Designing a minibinder for a HEAT repeat domain-containing protein from Planococcaceae

Target sequence: MERYTLYETYRLGMLIDHFKPKELIEELDEFIENTPTEDIPHVFYVLSLASDRRTMIQLLTDLSQGVDEEIPACIIAGLLHRDQDKYTIEELYRKTSLLASLLKDPDGDVAWEFRTLNEANEEAQLAYGMRFKRKKTRERMLAKNEKALRDALAKYEKYAAEFDNKNWGN

Starting binder: MSRKSRKFFKALLFLYRLVEDYLRTGDDDIRDFARELLKRLYRRVAKSGDDDADIFLEIIEAFFRRLR

Folding the sequences together gives this model.
């Protein structure tokens, strides 16, 4: 996995609040600790010393200019699947909606899929919030929408596995 | 037992190079960049519990003095 793909993946993950800067800093610190000085990209020191989320996102934005966003987006979807027990379903809808909005091509596979799922859920919430729908019917539809979102995330599981085997030395 | 961190020493070597680049060129953008990184490294070292933290902080202060 190329370094530019990793920069964009961490940028997207921080923008949707899946990654904290500390997680990237700890990985870079480990790499710096265990890698001969001459093999350490100088930008890793700059990233590891970023003092806040906004500064780190700006650095990652500069480092990922021109990168293809589709693979990073697939990775983030796979990570949301792997780590979905950390989140409520409402948080998953919010993060996938935000992810879709951050991608430059609104018709790319990831952007279109999660935008469409979020729109369907919002429409169902509005319709069933209008006090005349039976509770059981509402619960069944919301469960169906939740399953659809979780099934969509699961399609990206292989990208999470590839990310877990990342190597900063390339 | 003492705990030592090689990452702080490596970061200081990188910052020493930036300080030397500023002194050679007079480039105020390099000075401002180096000063910001030194401030961030200072905070990390101060919070680290590293056995050599006091030495690292003293070196960082010396680098600040070179960057006036």
């Amino acid at each position: 996995m190329e370094r530019y793909t990793l920069y964009e993946t961490y940028r997207l993950g921080m923008l949707i609040d899946h990654f904290k800067p500390k997680e990237l800093i700890e990985e870079l610190d480990e790499f710096i600790e265990n890698t001969p000085t001459e093999d350490i990209p100088h930008v890793f020191y700059v990233l590891s010393l970023a003092s806040d989320r906004r500064t780190m996102i700006q650095l990652l934005t500069d480092l990922s200019q021109g990168v293809d966003e589709e693979i990073p987006a697939c990775i983030i979807a796979g990570l949301l699947h792997r780590d979905q027990d950390k989140y409520t379903i409402e948080e998953l809808y919010r993060k996938t909606s935000l992810l879709a909005s951050l991608l430059k091509d609104p018709d790319g596979d990831v952007a279109w899929e999660f935008r469409t799922l979020n729109e369907a859920n919002e429409e169902a919430q509005l319709a069933y919030g209008m006090r005349f729908k039976r509770k059981k019917t509402r619960e069944r539809m919301l469960a169906k929408n939740e399953k659809a979102l979780r099934d969509a995330l699961a399609k990206y599981e292989k990208y999470a596995a590839e990310f877990d085997n990342k190597n900063w030395g390339n | 037992m003492s705990r030592k961190s090689r990452k702080f020493f490596k970061a200081l070597l990188f910052l020493y190079r930036l300080v030397e680049d500023y002194l050679r060129t007079g480039d105020d953008d390099i000075r401002d960049f180096a000063r910001e990184l030194l401030k961030r490294l200072y905070r990390r070292v101060a919070k680290s519990g590293d056995d050599d933290a006091d030495i690292f902080l003293e070196i960082i202060e010396a680098f600040f003095r070179r960057l006036r």

All structures here are computed, and each effect on binding is a call based on a predicted interface rather than a measurement.

1. Is predicted binding worse or better with K10F and F14V? Far worse than for the parent, meaning the best design so far. On the binder's first helix, K10 hydrogen-bonds to the backbone of target I32, E33 and T35 and lies against I32 and Y45, while F14 covers target H42, Y45 and V46. Phenylalanine cannot donate those bonds, and valine has little reach. Either loss could explain why the mutant finds no reliable placement.

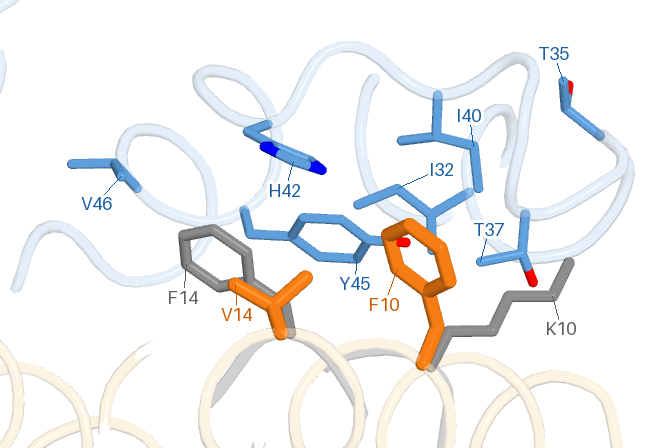
K10F and F14V laid onto the parent's pose near target I32, T35, H42, Y45 and V46, with old side chains gray, new ones orange and target residues blue. These views use one predicted model apiece and draw its polar contacts as dashes; a bond that most other predictions lack is treated as absent in the text.

2. Could K7H with L41Y boost affinity? No, the prediction is a large drop. H7, on the first helix, still meets target D29 and I32 but lacks the hydrogen bond K7 made to E33 through backbone. Y41, on the second, meets target L49 just as leucine did. Elsewhere, binder R6 loses its salt bridge to target E33, F14 leaves target V46, and R40 leaves target S51. The rings may unsettle the fit, though neither can be blamed alone.

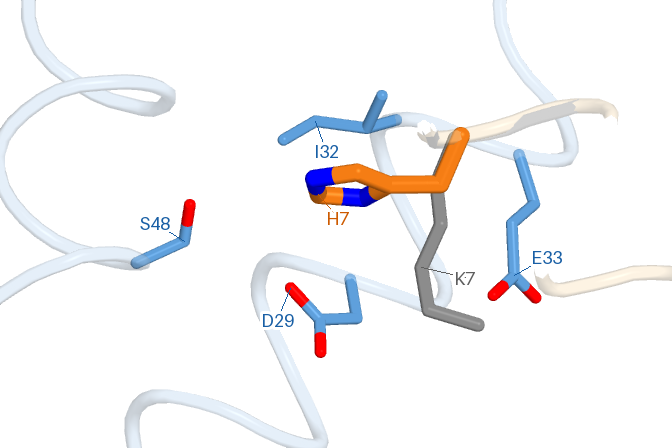
K7H beside target D29, I32 and E33.

3. Does the R44K mutant bind more tightly than the parent? Yes, it is predicted to, and it becomes the new parent. On the second helix, lysine keeps both of arginine's interactions: a salt bridge to target D29 and a hydrogen bond to the backbone of target S48. Its smaller charged tip may fit more easily, but the contacts do not explain the gain.

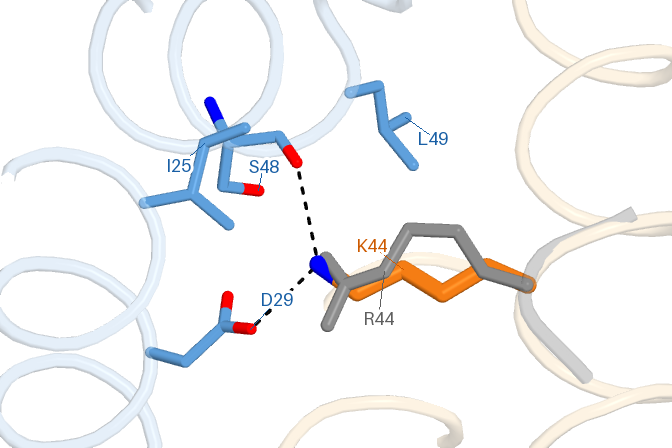
R44K with target D29, S48 and L49.

4. Do R3K and R6I make this a better or a worse binder? A predicted better one, so both are carried forward. Near the start of the first helix, R3 had no lasting contact, and K3 just grazes target E33 and N34. I6 gives up arginine's salt bridge and hydrogen bonds to E33. Binder K7 takes over the salt bridge, while losing its contact with target I32 and, like K10, a hydrogen bond to E33. Binder L37 also reaches target V46. The gain may come from this resettling, and the substitutions share the credit.

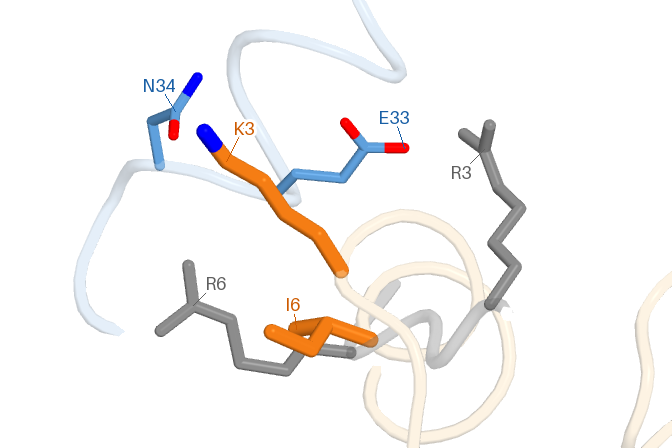
R3K and R6I next to target E33 and N34.

5. Would K4H with L41E hurt the binder's grip? Yes, it is predicted to weaken it greatly, leaving no dependable pose. Binder K4 only brushes target E33, whereas L41 rests on target L49. Pressing a charged glutamate against a leucine is the likelier problem, although the two substitutions are not tested apart.

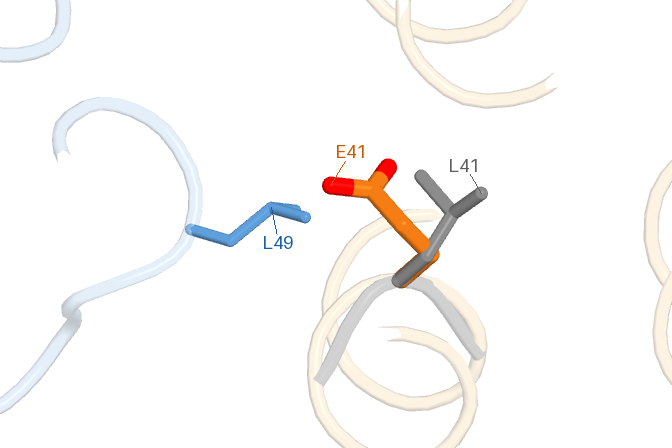
L41E laid onto the parent's pose beside target L49.

6. With R40Y, is binding expected to be worse or better? Much worse. On the second helix, the parent's R40 lies against target L49, and with tyrosine the complex cannot be modelled with confidence. This substitution comes alone, so the position clearly matters. A broad, rigid ring may not fit where a flexible chain with a polar tip does.

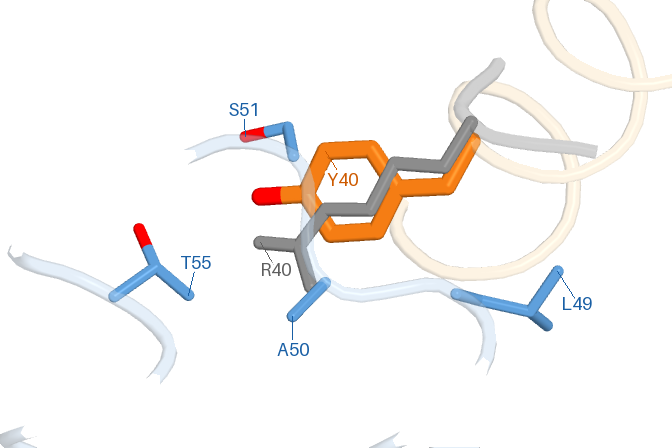
R40Y among target L49, A50, S51 and T55.

7. Could K3I and R40L raise affinity? No, they likely reduce it sharply. K3 has only a glancing contact with target E33 and N34. Leucine at binder position 40 looks like a natural partner for target L49, yet the mutant has no settled pose. Both substitutions remove a positive charge facing an acidic target, and either may contribute.

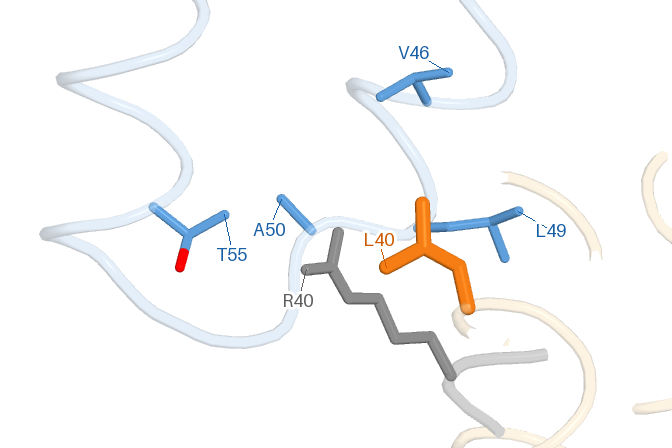
R40L near target V46, L49 and A50.

8. Does the mutant with K10Y and R40I hold the target more tightly? No, predicted binding is far weaker, with no trustworthy placement. The parent's K10 lays its chain along target I32, I40 and Y45 and hydrogen-bonds to the backbone of I32 and T35, a double role that tyrosine probably cannot copy. Isoleucine also replaces binder R40 against target L49, where tyrosine and leucine have already fared badly, so the cause remains ambiguous.

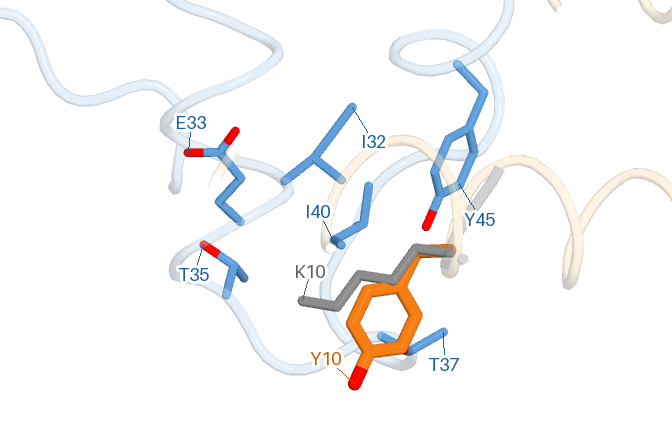
K10Y laid onto the parent's pose among target I32, T35, I40 and Y45.

9. What do you make of I6H: a better binder or a worse one? A worse one, by prediction. I6 hardly reaches target E33, while H6 presses against it and forms hydrogen bonds. Binder K7 and K10 regain hydrogen bonds there too, and A11 meets target Y45. However, K7 loses its salt bridge to E33, and K10 leaves target I40. Those losses may outweigh the gains; extra hydrogen bonds need not improve an interface.

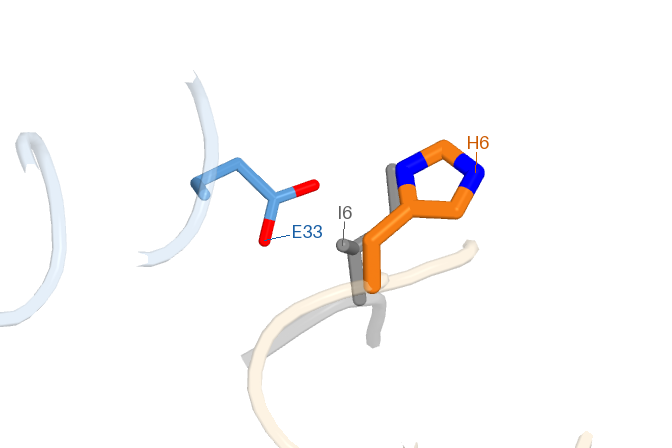
I6H beside target E33.

10. Would K7L and R40N loosen the grip? No, they are predicted to improve it, and this mutant becomes the parent. L7 gives up the salt bridge to target E33 but keeps touching D29 and E33 and adds the hydrophobic I32. Where R40 simply leaned on target L49, N40 also hydrogen-bonds to its backbone and reaches S51. Asparagine's small amide can donate a bond that leucine and isoleucine cannot, without tyrosine's bulk. Binder K3 and I6 also settle against E33, and R17 bonds to target H42. Either substitution, or both, could drive the gain.

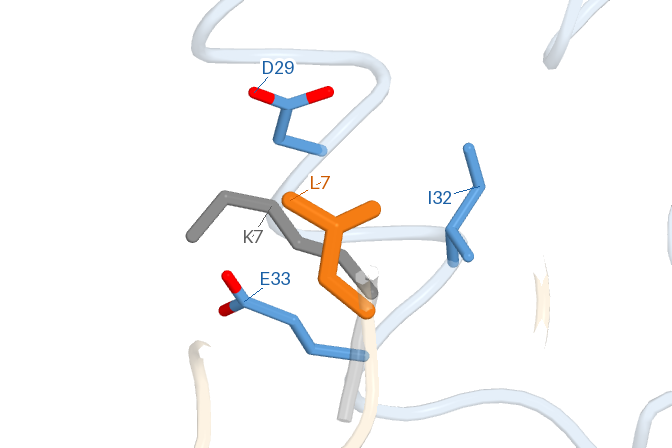
K7L with target D29, I32 and E33.

11. Is modelled binding worse or better with K10I and F33R? Far worse, and no pose is convincing. Isoleucine cannot make K10's hydrogen bonds to the backbone of target I32 and T35. On the binder's second helix, arginine puts a charge where F33 lay against the nonpolar target V46. Both are plausible causes.

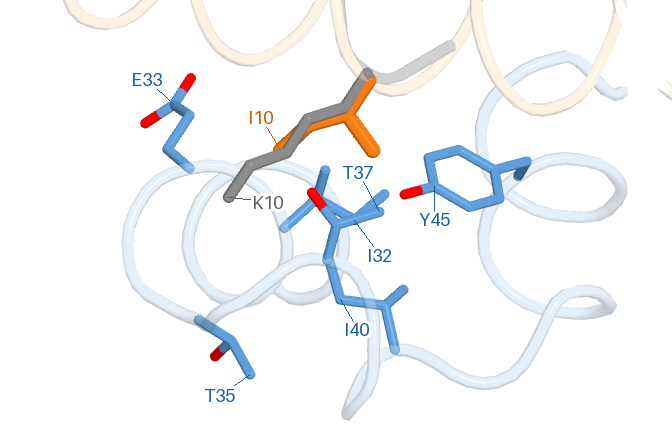
K10I laid onto the parent's pose near target I32, T35, I40 and Y45.

12. Could L7R with F14T strengthen binding? No, a steep fall is expected, with no reliable pose. Arginine might seem suited to target D29 and E33, but it replaces a leucine that also covers I32. Meanwhile, threonine is probably too short to span target H42, Y45 and V46 as F14 does, so this mutant says little about arginine alone.

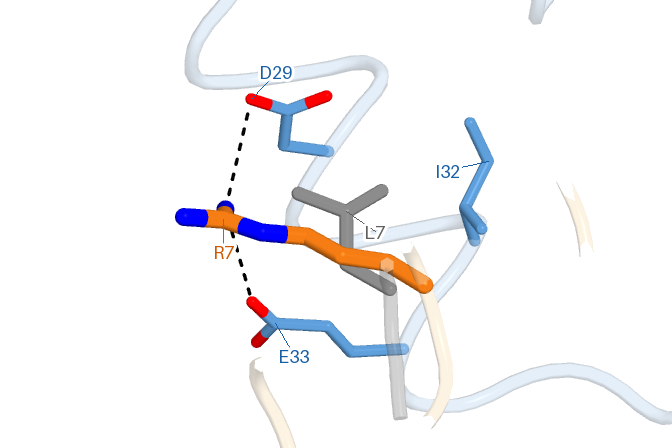
L7R near target D29, I32 and E33.

13. Does the L7A mutant bind more tightly than the parent? No, its computed binding is weaker. Alanine retains the contact with target E33 but loses D29 and I32. With nothing else substituted, this suggests that leucine earns its place by reaching across that stretch of target helix.

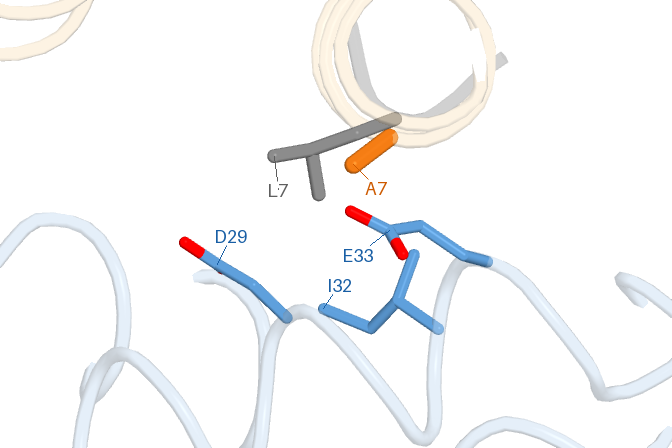
L7A beside target D29, I32 and E33.

14. Would you call the mutant with R17M and R68A a better or a worse binder? Neither; it is predicted to be comparable, and the parent stays. On the first helix, M17 trades arginine's hydrogen bond to target H42 for simple packing on the same residue. The binder's last position makes no lasting contact as arginine or alanine. The bond to H42 seems dispensable.

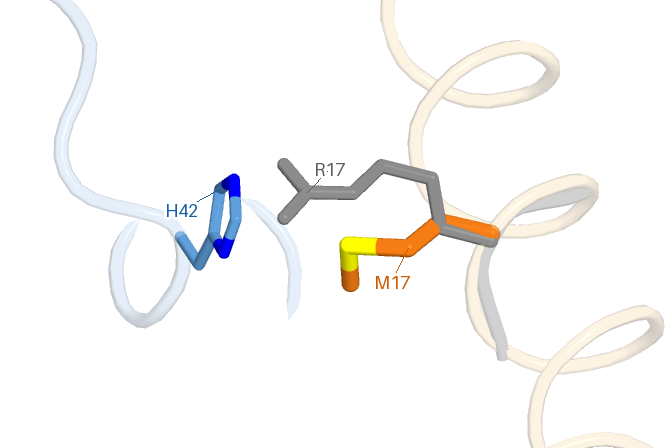
R17M next to target H42.

15. Would R17M with F33L hurt the grip? No, predicted binding holds about steady, and the parent is kept. M17 again rests on target H42 in place of a hydrogen bond. Binder L33 loses the contact that phenylalanine made with target V46, suggesting that this contact contributes little.

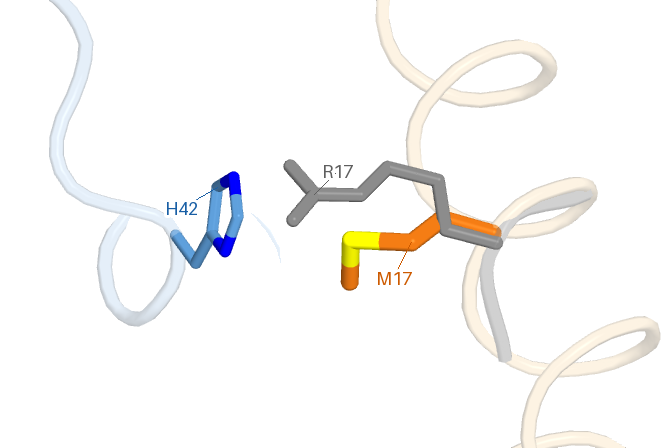
R17M against target H42.

16. Is the prediction worse or better with K3P and F14I? Much worse, with no confidently placed complex. Proline removes K3's contact with target E33 and its hydrogen bond to N34. Isoleucine keeps position 14 hydrophobic but lacks the flat ring that lies across target H42, Y45 and V46. Shape may matter here as well as hydrophobicity, though proline clouds the comparison.

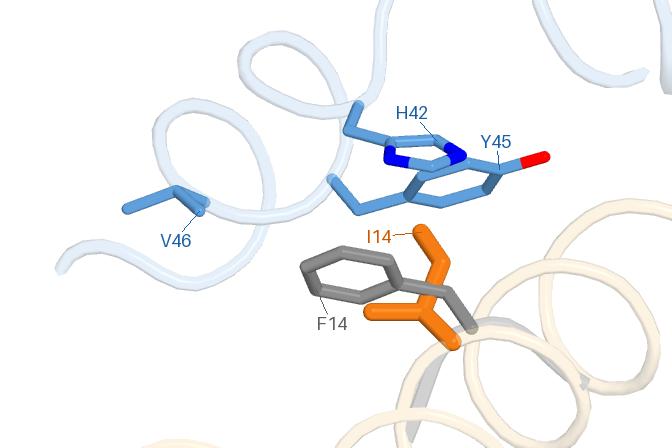
F14I laid onto the parent's pose by target H42, Y45 and V46.

17. Could I6G and F14N boost affinity? No, they are expected to cut it severely. G6 scarcely touches target E33, which I6 leaned on, and glycine tends to destabilize helices. N14 hydrogen-bonds to target H42 and still meets Y45, but loses V46. Binder L7 and K10 gain hydrogen bonds to E33 and R17 settles on H42, while L7 stops packing on E33 and K10 leaves target I40. The new polar bonds apparently cannot repay the lost packing.

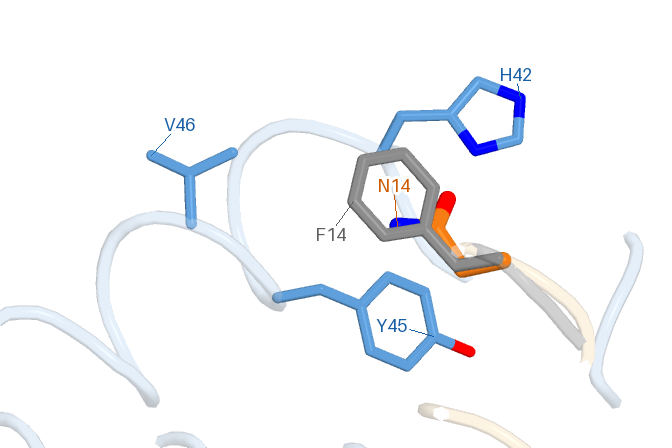
F14N with target H42, Y45 and V46.

18. Does the mutant with I6E and F14R bind more tightly? No, binding is predicted to be far weaker, and its position is uncertain. E6 brings a negative charge to where isoleucine touched the acidic target E33. R14 replaces the ring on target H42, Y45 and V46 with a charged group that is costly to bury. Either could disrupt the interface.

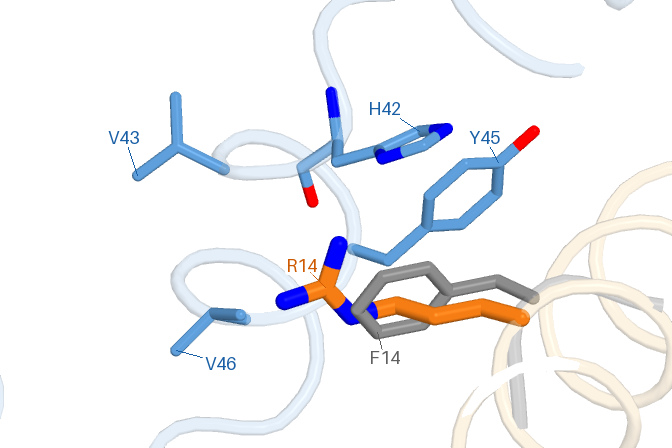
F14R laid onto the parent's pose near target H42, V43, Y45 and V46.

The best design overall is mutant 10, which carries R3K, R6I, K7L, R40N and R44K. It has a confidently modelled interface and is predicted to bind far better than the starting binder.

Final binder: MSKKSILFFKALLFLYRLVEDYLRTGDDDIRDFARELLKNLYRKVAKSGDDDADIFLEIIEAFFRRLR

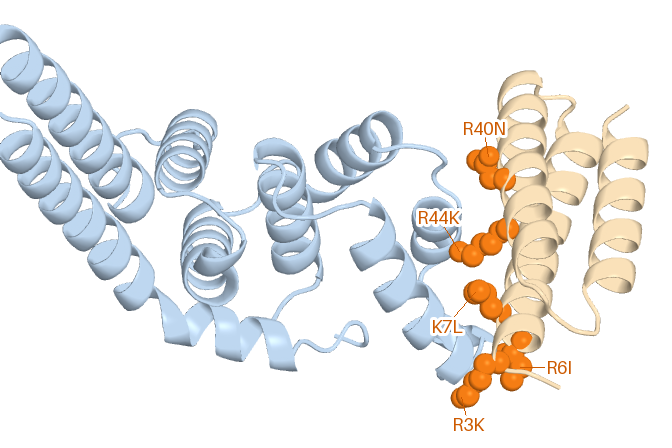
The whole final complex, with the target pale blue, the binder pale orange and the side chains that differ from the start as orange spheres.

What, then, does this target want? On the binder's first helix, the predictions favor an aromatic ring at 14 over target H42, Y45 and V46, and a lysine at 10 that bonds to the backbone of target I32 and T35. Every mutant altering either fares far worse, though each carries a second substitution. Leucine at 7 is preferred to alanine for covering target D29, I32 and E33, and isoleucine at 6 to histidine, with K3 reaching target N34.

On the second helix, the predictions favor hydrophobic L37 and L41 against target L49, a small polar asparagine at 40 bonding to that residue's backbone, and lysine at 44 joining target D29 and S48. Binder position 17 tolerates methionine, 33 leucine and 68 alanine.

The modelled outcomes argue against aromatic or purely hydrophobic residues at binder positions 10 and 40, small or charged residues at 14, tyrosine or glutamate at 41, and giving up packing merely to add hydrogen bonds around target E33.